A phenylalanine on a helix is the landmark of this site: its ring lies in the open, and a row of leucines from the binder closes over it. The target is a tRNA/rRNA methyltransferase from Acholeplasmataceae, an enzyme of the kind that adds methyl groups to RNA, and the binder is a minibinder of 73 residues. Every pose and every verdict below is a structure prediction model's opinion of the interface; none of it was measured at the bench.

Target sequence: MIISKDNETIKYLKKLKQKKYRDAENKFLVFGDHLVSEALNNGKVLNIYTSNENKEGILITDNIMKELNFTETPYDILAVCEKVDKDFKSDKILVLEDVQDPDNVGALLRSASAFGFRTVLLSNKCADCYNEKTIRASKGAIFHLDIKRVDVYKKINELKELGYVIYTTDVRGTNKGKLLDNCVLVLGNEGQGVTDQMQGLADYKLTIKTENVESLNVAIAGSILMYEWSKIWE
Starting binder sequence: HDDDDDDDEAQLQYFIKKMNQNFPDNGSDYDYDDDDDYYGDDYYSYSDDDERKSAEFLELFDSLLAFLLRRLR

Structure prediction before any mutation:
Amino acid sequence: MIISKDNETIKYLKKLKQKKYRDAENKFLVFGDHLVSEALNNGKVLNIYTSNENKEGILITDNIMKELNFTETPYDILAVCEKVDKDFKSDKILVLEDVQDPDNVGALLRSASAFGFRTVLLSNKCADCYNEKTIRASKGAIFHLDIKRVDVYKKINELKELGYVIYTTDVRGTNKGKLLDNCVLVLGNEGQGVTDQMQGLADYKLTIKTENVESLNVAIAGSILMYEWSKIWE
Amino acid sequence: HDDDDDDDEAQLQYFIKKMNQNFPDNGSDYDYDDDDDYYGDDYYSYSDDDERKSAEFLELFDSLLAFLLRRLR
């Protein structure tokens, strides 16, 4: 049982709460029974820590577990996972351009999994998909997707050469053009939307008509749009 | 589904309106420059209000996603 906050293992776990150490170590943390179970079934678990004597894992105190948690209501179990590279051949690809809220990224990952957008590409300013908040919001979808952080402008051009059709969101979008299987859906920053540079790469520009013409949350908009592709298969 | 499309559209617009009123995406909450609040030995603390807003957003999002998935059947 680990009881000291100054223990080298506990210090290491605390470092994994930061993106730079997760990237350097190729590891991340998941919290709670559901996400630990998802990680065991679909990921690569290195270690399990628990404050519950009735659960399997390396025992730590409640105080240590509470300090490692990111929430007010702490979980009693966590797993240290290794990042696993995937390389899916995906008909439908989601691109996030500077989506910075972990809840929005996580919600979009969940919808991407649900609607068959099996590859998700993140620009450099996106919230990290291995952030504990993002993983929680995704409800484990992170383990079922091919997710990469890339130069999205370079990658979009590569995808165009491969025959993918590029769809962006734009409040002035006309919704012209068919929703095709070899598609890339691009969603933009919460405040600024999709950049002019990315709009210049688009084949079609999509919008959602609402009674309120102000902004629509990017996770909501993206989910509705990804749902539109799924309707075609009905 | 044909005659139900108007009711489904109205329900969808209701979800959109409710979520947009409660969780506007207006740029005031953008620019999380990383997924942590500090470097080194400092550790990120998730405030009670942040936790509550996050939970409310995700719960309402769950309802929207469930609604959309039901429409595929």

The landmark is the target's Phe115. In the starting pose, Leu65, Leu68, Leu69 and Leu72 on the binder's second helix cover it, and the same helix reaches the target's Ala107, Ala219, Ser223 and Tyr227. Charge frames this greasy strip: the binder's Asp62 forms salt bridges with the target's Arg110 and Lys139, and Glu51 forms one with Arg136. The binder's first helix lays Leu12, Ile16 and Met19 near the target's Ile220 and Ile224, while its long acidic loop reaches toward Lys19 and Lys133. Each step below alters the incumbent, the best design so far.

The first step is Ser54Tyr, on the second helix, where the small serine hydrogen-bonds to the target's Asp103. The mutant is a far poorer predicted binder, and the starting design remains the incumbent. Tyr54 lies against Asp103 and Arg136 and hydrogen-bonds to Arg136, while the binder's Tyr32 loses Asp103's neighbor Asp101. The contacts alone don't account for so large a drop; a bulky ring may simply be too big for a spot that suits serine.

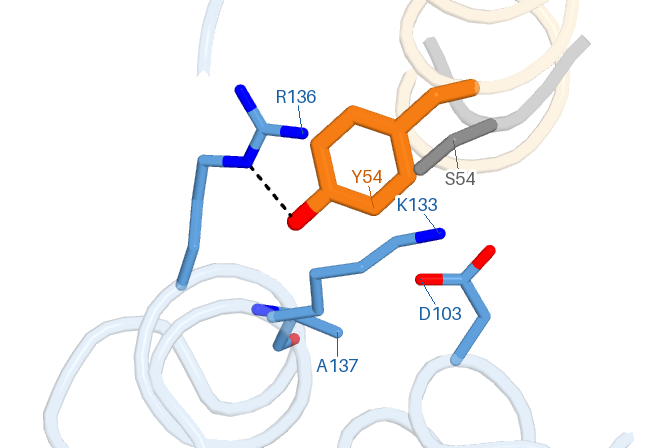
Ser54Tyr in close-up, with the old side chain gray, the new one orange and the target's Asp103, Lys133, Arg136 and Ala137 blue. These views use one predicted model apiece and draw its polar contacts as dashes; the text follows the consensus of the predictions, so the two can differ.

Next comes Ser45Lys, in the loop before the second helix, where the serine touches nothing on the target. As a predicted binder the mutant is about equal to the incumbent, which stays. Lys45 hydrogen-bonds to the backbone of the target's Lys66 and Asn69 and rests on Phe70. Lysine's reach probably explains the new contacts, but the target's own Lys66 nearby may offset some of their value.

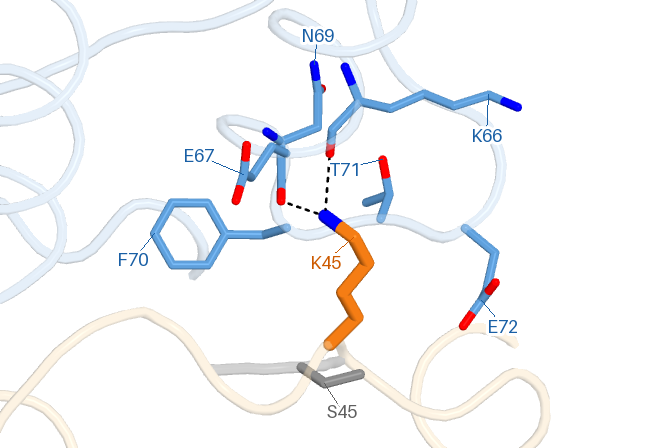
Ser45Lys in close-up, with the target's Lys66, Glu67, Asn69, Phe70, Thr71 and Glu72.

Asn20Gly removes a side chain from the first helix. The asparagine hydrogen-bonds to the backbone of the target's Ser215 and leans on Leu216. The result is no better and no worse a predicted binder, so the incumbent is unchanged. Gly20 only grazes Val213 and Ser215, though the binder's Tyr30 picks up a hydrogen bond to Asp101. That polar contact seems to be worth little here.

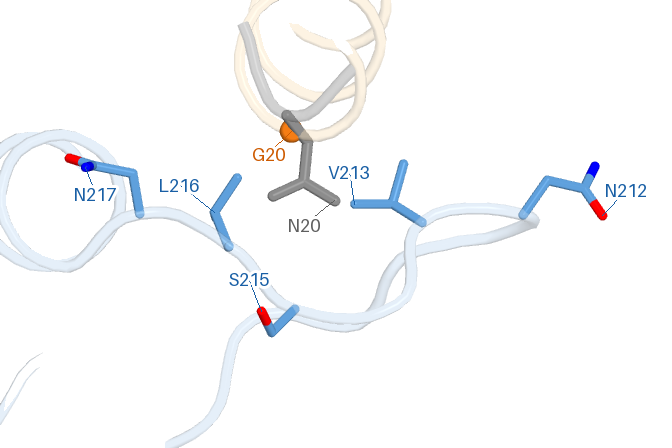
Asn20Gly in close-up, with the target's Asn212, Val213, Ser215, Leu216 and Asn217.

Met19Leu, one residue earlier on the same helix, trades one greasy side chain for another against the target's Ile220. This too is a predicted binder on a par with the incumbent, and it is not carried forward. Leu19 still meets Ile220, but the pose shifts and Tyr32 loses Asp101 and Pro102. The two side chains are close in size and polarity, which probably explains the tie.

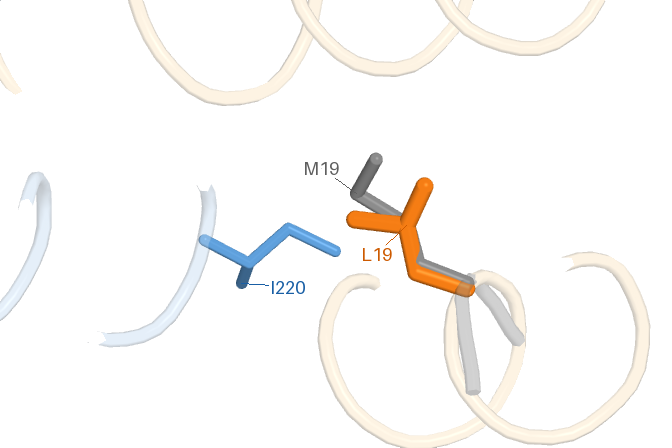
Met19Leu in close-up, with the target's Ile220.

The following step, Asp36Pro, falls in the acidic loop, at a residue that reaches no part of the target. The mutant is neither a better nor a poorer predicted binder, and the incumbent stands. Pro36 makes no contact either. Elsewhere, the binder's Arg71 gains a hydrogen bond to Tyr227 but comes near Lys231, which has the same charge. With nothing touching at position 36 before or after, little change is to be expected.

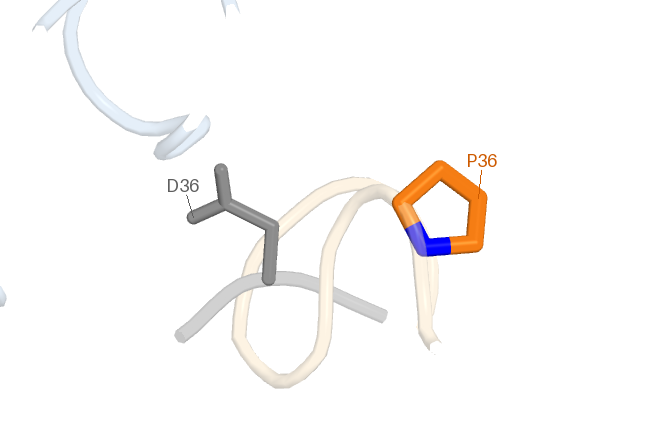
Asp36Pro, with the old binder laid onto the new pose and no target residue close enough to be drawn.

Its neighbor is the subject of Asp35Glu. The aspartate lies along the target's Lys19 and hydrogen-bonds to its backbone. Again the predicted binder is about as good as the incumbent, which is kept. Glu35 lets go of the target and the pose shifts, but the binder's Asp41 takes over at Lys19 and adds a salt bridge with Arg22. In a loop so rich in acids, one can apparently stand in for another.

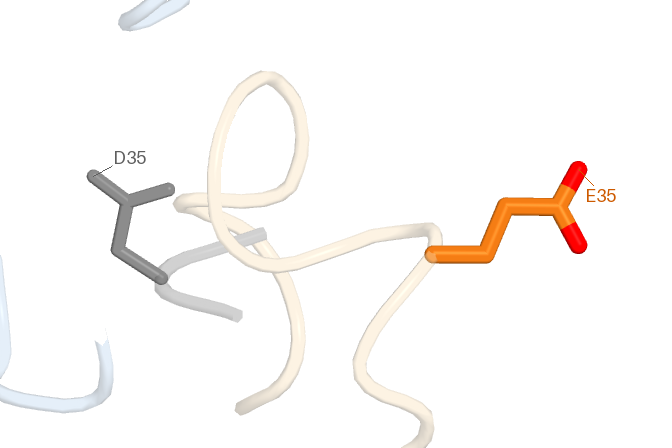
Asp35Glu, with the old binder laid onto the new pose and no target residue close enough to be drawn.

Now three mutations arrive together: Tyr44Gly, Leu64Phe and Arg71Leu. Tyr44, in the loop, rests on the target's Lys133 and hydrogen-bonds to it; Leu64, on the second helix, meets Ile220; Arg71, near that helix's end, lies over Tyr227. The triple mutant is a better predicted binder and becomes the incumbent. Gly44 touches nothing, Phe64 spreads over Ile220, Ser223 and Ile224, and Leu71 stays on Tyr227. A larger aromatic ring among greasy neighbors is a plausible contributor, but the three can't be separated.

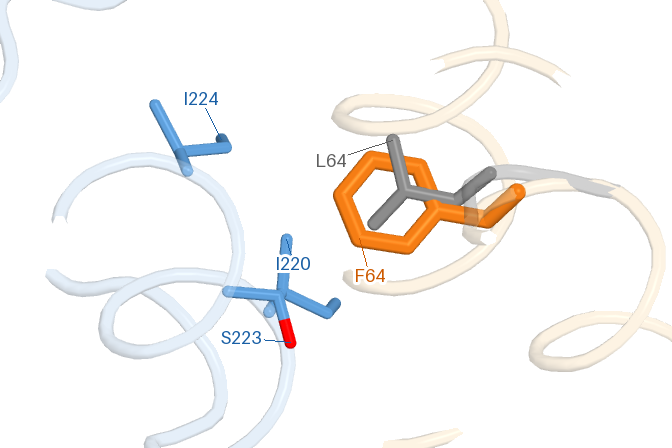
Leu64Phe in close-up, with the target's Ile220, Ser223 and Ile224.

Another triple follows: Ile16His, Phe23Trp and Tyr32Phe. Ile16, on the first helix, rests on the target's Thr210 and Ile224; in the loop, Phe23 brushes Asn217 and Tyr32 lies on Pro102. This combination is a poorer predicted binder, so the incumbent keeps Ile16, Phe23 and Tyr32. The pose shifts, none of the three new side chains reaches the target, and Asp25 loses its hydrogen bonds to Asn217 and to the backbone of Val218. Polar histidine is a poor match for Ile224, though the loss can't be pinned on it alone.

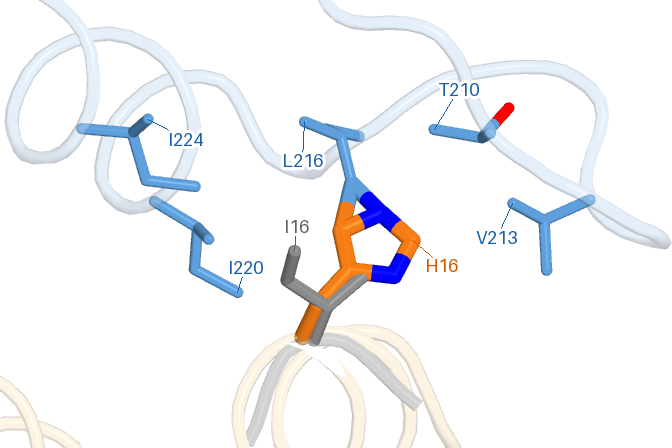
Ile16His in close-up, with the target's Thr210, Val213, Leu216, Ile220 and Ile224.

Ser45Ile returns to the loop position tried earlier as lysine, and the serine still has no contact to lose. The mutant matches the incumbent as a predicted binder and is set aside. Ile45 finds no partner either, while Asn20 loses Val213 and Tyr30 loses Glu190. A greasy side chain brings no evident benefit if it doesn't reach a greasy surface.

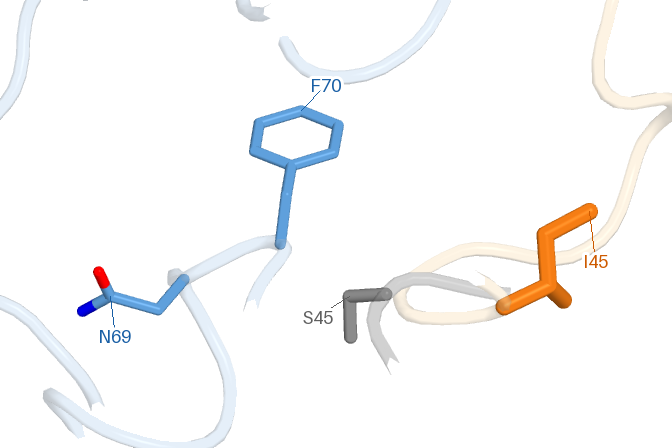
Ser45Ile in close-up, with the target's Asn69 and Phe70.

Met19Phe revisits the first helix, where methionine sits on the target's Ile220. With this single mutation the design is a better predicted binder, and Phe19 joins the incumbent. The ring stays on Ile220 as the pose shifts; Phe61 now reaches Ile220 as well, and Tyr32 finds Gln100. Asn20 gives up its hydrogen bond to the backbone of Ser215. The likely reason is that a broad aromatic side chain covers more of this greasy patch.

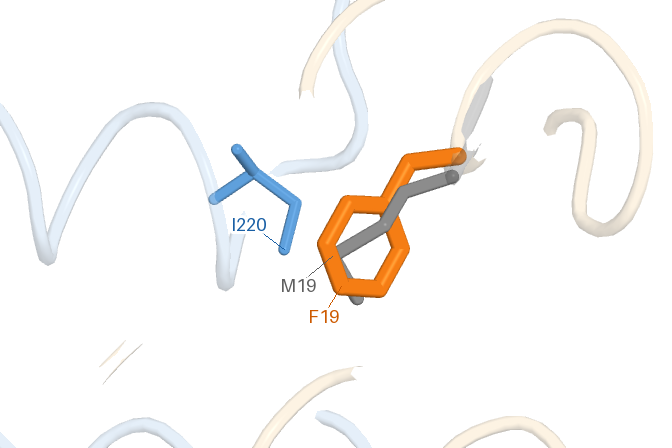
Met19Phe in close-up, with the target's Ile220.

Asp25Asn changes a loop residue that, in the new incumbent, only skims the target's Glu190, Ser215 and Asn217. It leaves the design level with the incumbent as a predicted binder, so aspartate stays. Yet Asn25 makes many contacts: its side chain hydrogen-bonds to the backbone of Glu190, Leu216 and Val218 and rests on Glu190 and Asn217, and the two backbones pair at Ser215. Losing a negative charge beside Glu190 may help these form, but they bring no predicted advantage. Tyr32 loses Gln100.

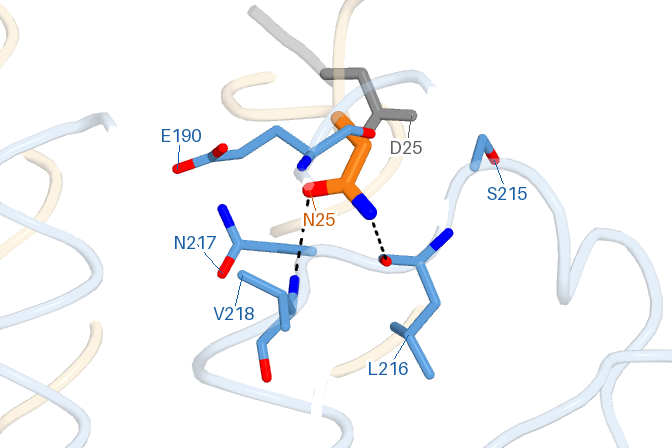
Asp25Asn in close-up, with the target's Glu190, Ser215, Leu216, Asn217 and Val218.

The next three mutations are Leu12Ile, Ser45Ala and Leu65Lys. Leu12 lies on the target's Ile224 from the first helix, Ser45 now just brushes Phe70 and Lys133, and Leu65 covers Arg110 and Phe115 from the second helix. Together they make a poorer predicted binder, and the incumbent is retained. Ile12 barely meets Ile224, Ala45 meets nothing, and Lys65 leaves Phe115 and sits by Arg110. Placing two positive charges together and uncovering Phe115 is the likeliest fault, though the step doesn't isolate it.

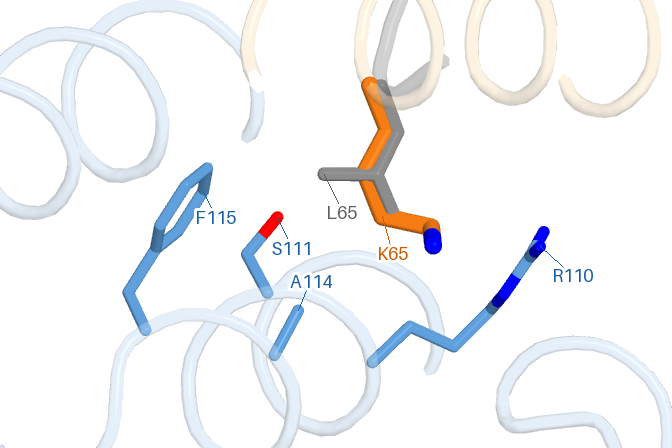
Leu65Lys in close-up, with the target's Arg110, Ser111, Ala114 and Phe115.

Asp25Asn comes back, now with Phe61Leu and Leu71Lys. Asp25 still only skims its loop; Phe61, in the middle of the second helix, covers the target's Ala107, Ala219 and Ile220; Leu71 rests on Tyr227. The trio is a poorer predicted binder, and none of it is kept. Asn25 regains most of its hydrogen bonds, but Leu61 holds only Ala107, while Lys71 stays on Tyr227. Since Asp25Asn alone changes nothing, suspicion falls on the other two, perhaps most on the smaller side chain at 61.

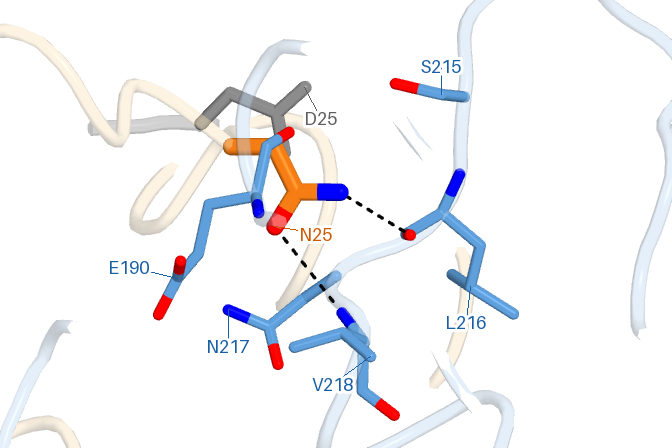
Asp25Asn in close-up, with the target's Glu190, Ser215, Leu216, Asn217 and Val218.

Ser45Thr, Tyr46Phe and Asp48Ser cluster where the loop enters the second helix. Ser45 brushes Phe70 and Lys133, Tyr46 lies on Lys133, and Asp48 rests against Glu72, which has the same charge. The outcome is a predicted binder of about the same quality, and the incumbent goes on unaltered. Thr45 touches nothing, and Phe46 and Ser48 have only slight contact with Phe70 and Glu72. Relief from the clash of charges may offset the thinner contacts.

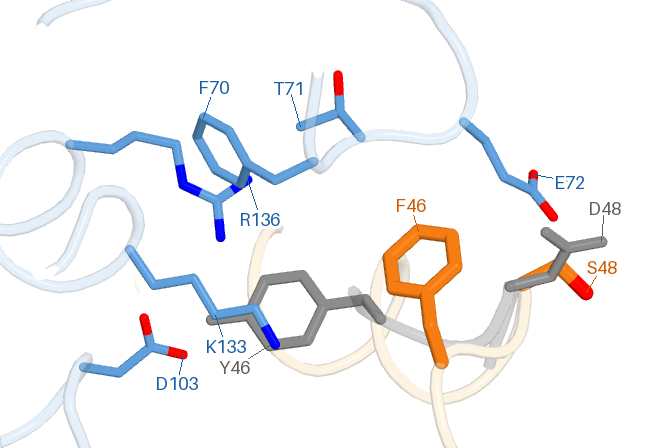
Tyr46Phe and Asp48Ser in close-up, with the target's Phe70, Thr71, Glu72, Asp103, Lys133 and Arg136.

Ser45Lys is tried again, this time on the improved background, where the serine brushes Phe70 and Lys133. Once more the predicted binder is a match for the incumbent, not an advance on it, and serine stays. Lys45 rests on Phe70 without the hydrogen bonds seen before. The position lies at the rim of the contact, which may be why it matters so little.

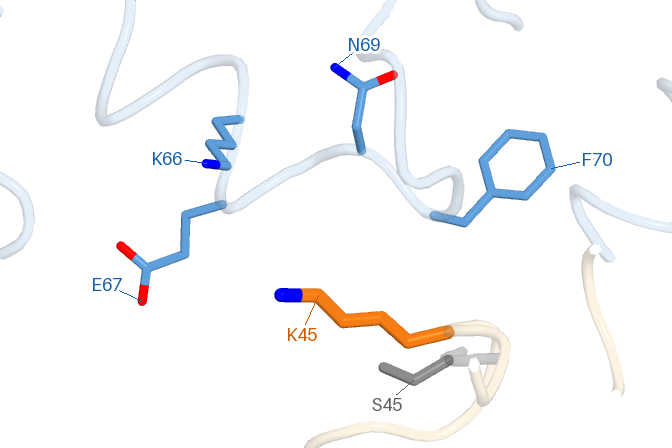
Ser45Lys in close-up, with the target's Lys66, Glu67, Asn69 and Phe70.

Glu51Asn, Leu69Met and Leu72Ala all fall on the second helix. Glu51 rests on the target's Thr71 and Glu72 and hydrogen-bonds to the backbone of Glu72; Leu69 covers Phe115; Leu72 spans Phe115, Tyr227, Ser230 and Lys231. The triple mutant is about as good a predicted binder as the incumbent and doesn't replace it. Asn51 loses the target and Ala72 keeps only Tyr227, but Met69 adds Ala114 to Phe115, and Leu65 gains Ser111. These new greasy contacts may make up for those lost.

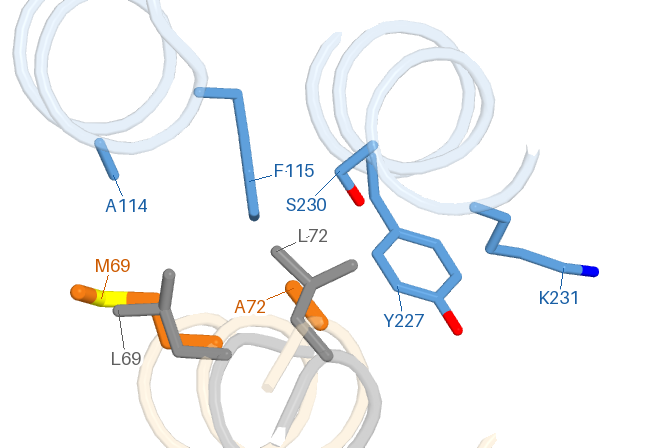
Leu72Ala and Leu69Met in close-up, with the target's Ala114, Phe115, Tyr227, Ser230 and Lys231.

The incumbent at this point is the best design of the run: the starting sequence with Met19Phe, Tyr44Gly, Leu64Phe and Arg71Leu. It is a better predicted binder than the start, and its modelled interface is confident.

Final binder sequence: HDDDDDDDEAQLQYFIKKFNQNFPDNGSDYDYDDDDDYYGDDYGSYSDDDERKSAEFLELFDSFLAFLLRLLR

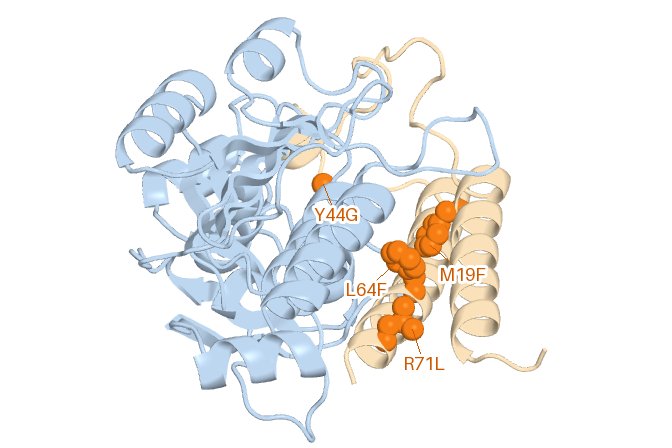
The whole final complex, with the target pale blue, the binder pale orange and the side chains that differ from the start shown as orange spheres.

What the predictions favor is a greasy face, rich in aromatic rings, laid across this target's helices. At binder position 19, phenylalanine over Ile220 is the clearest case, since it was tested alone and leucine there only matched methionine. Phenylalanine at 64 fits the same pattern, though it arrived in company. Positions 61 and 65 seem to want large, greasy side chains over Ala107, Ala219 and Phe115, and position 16 an aliphatic one near Ile224; each of these rests on a grouped step. Leucines 68, 69 and 72 also cover Phe115, but the last two tolerate change, at least together. Asp62, between Arg110 and Lys139, looks well matched in charge, but was never tested.

The firmest warning is against a bulky tyrosine at 54, where a small serine sits by Asp103. A lysine facing Arg110 is best avoided too, with less certainty. Positions 25, 36 and 45 are forgiving, and the many contacts of Asn25 show that extra hydrogen bonds at the edge need not make a better predicted binder.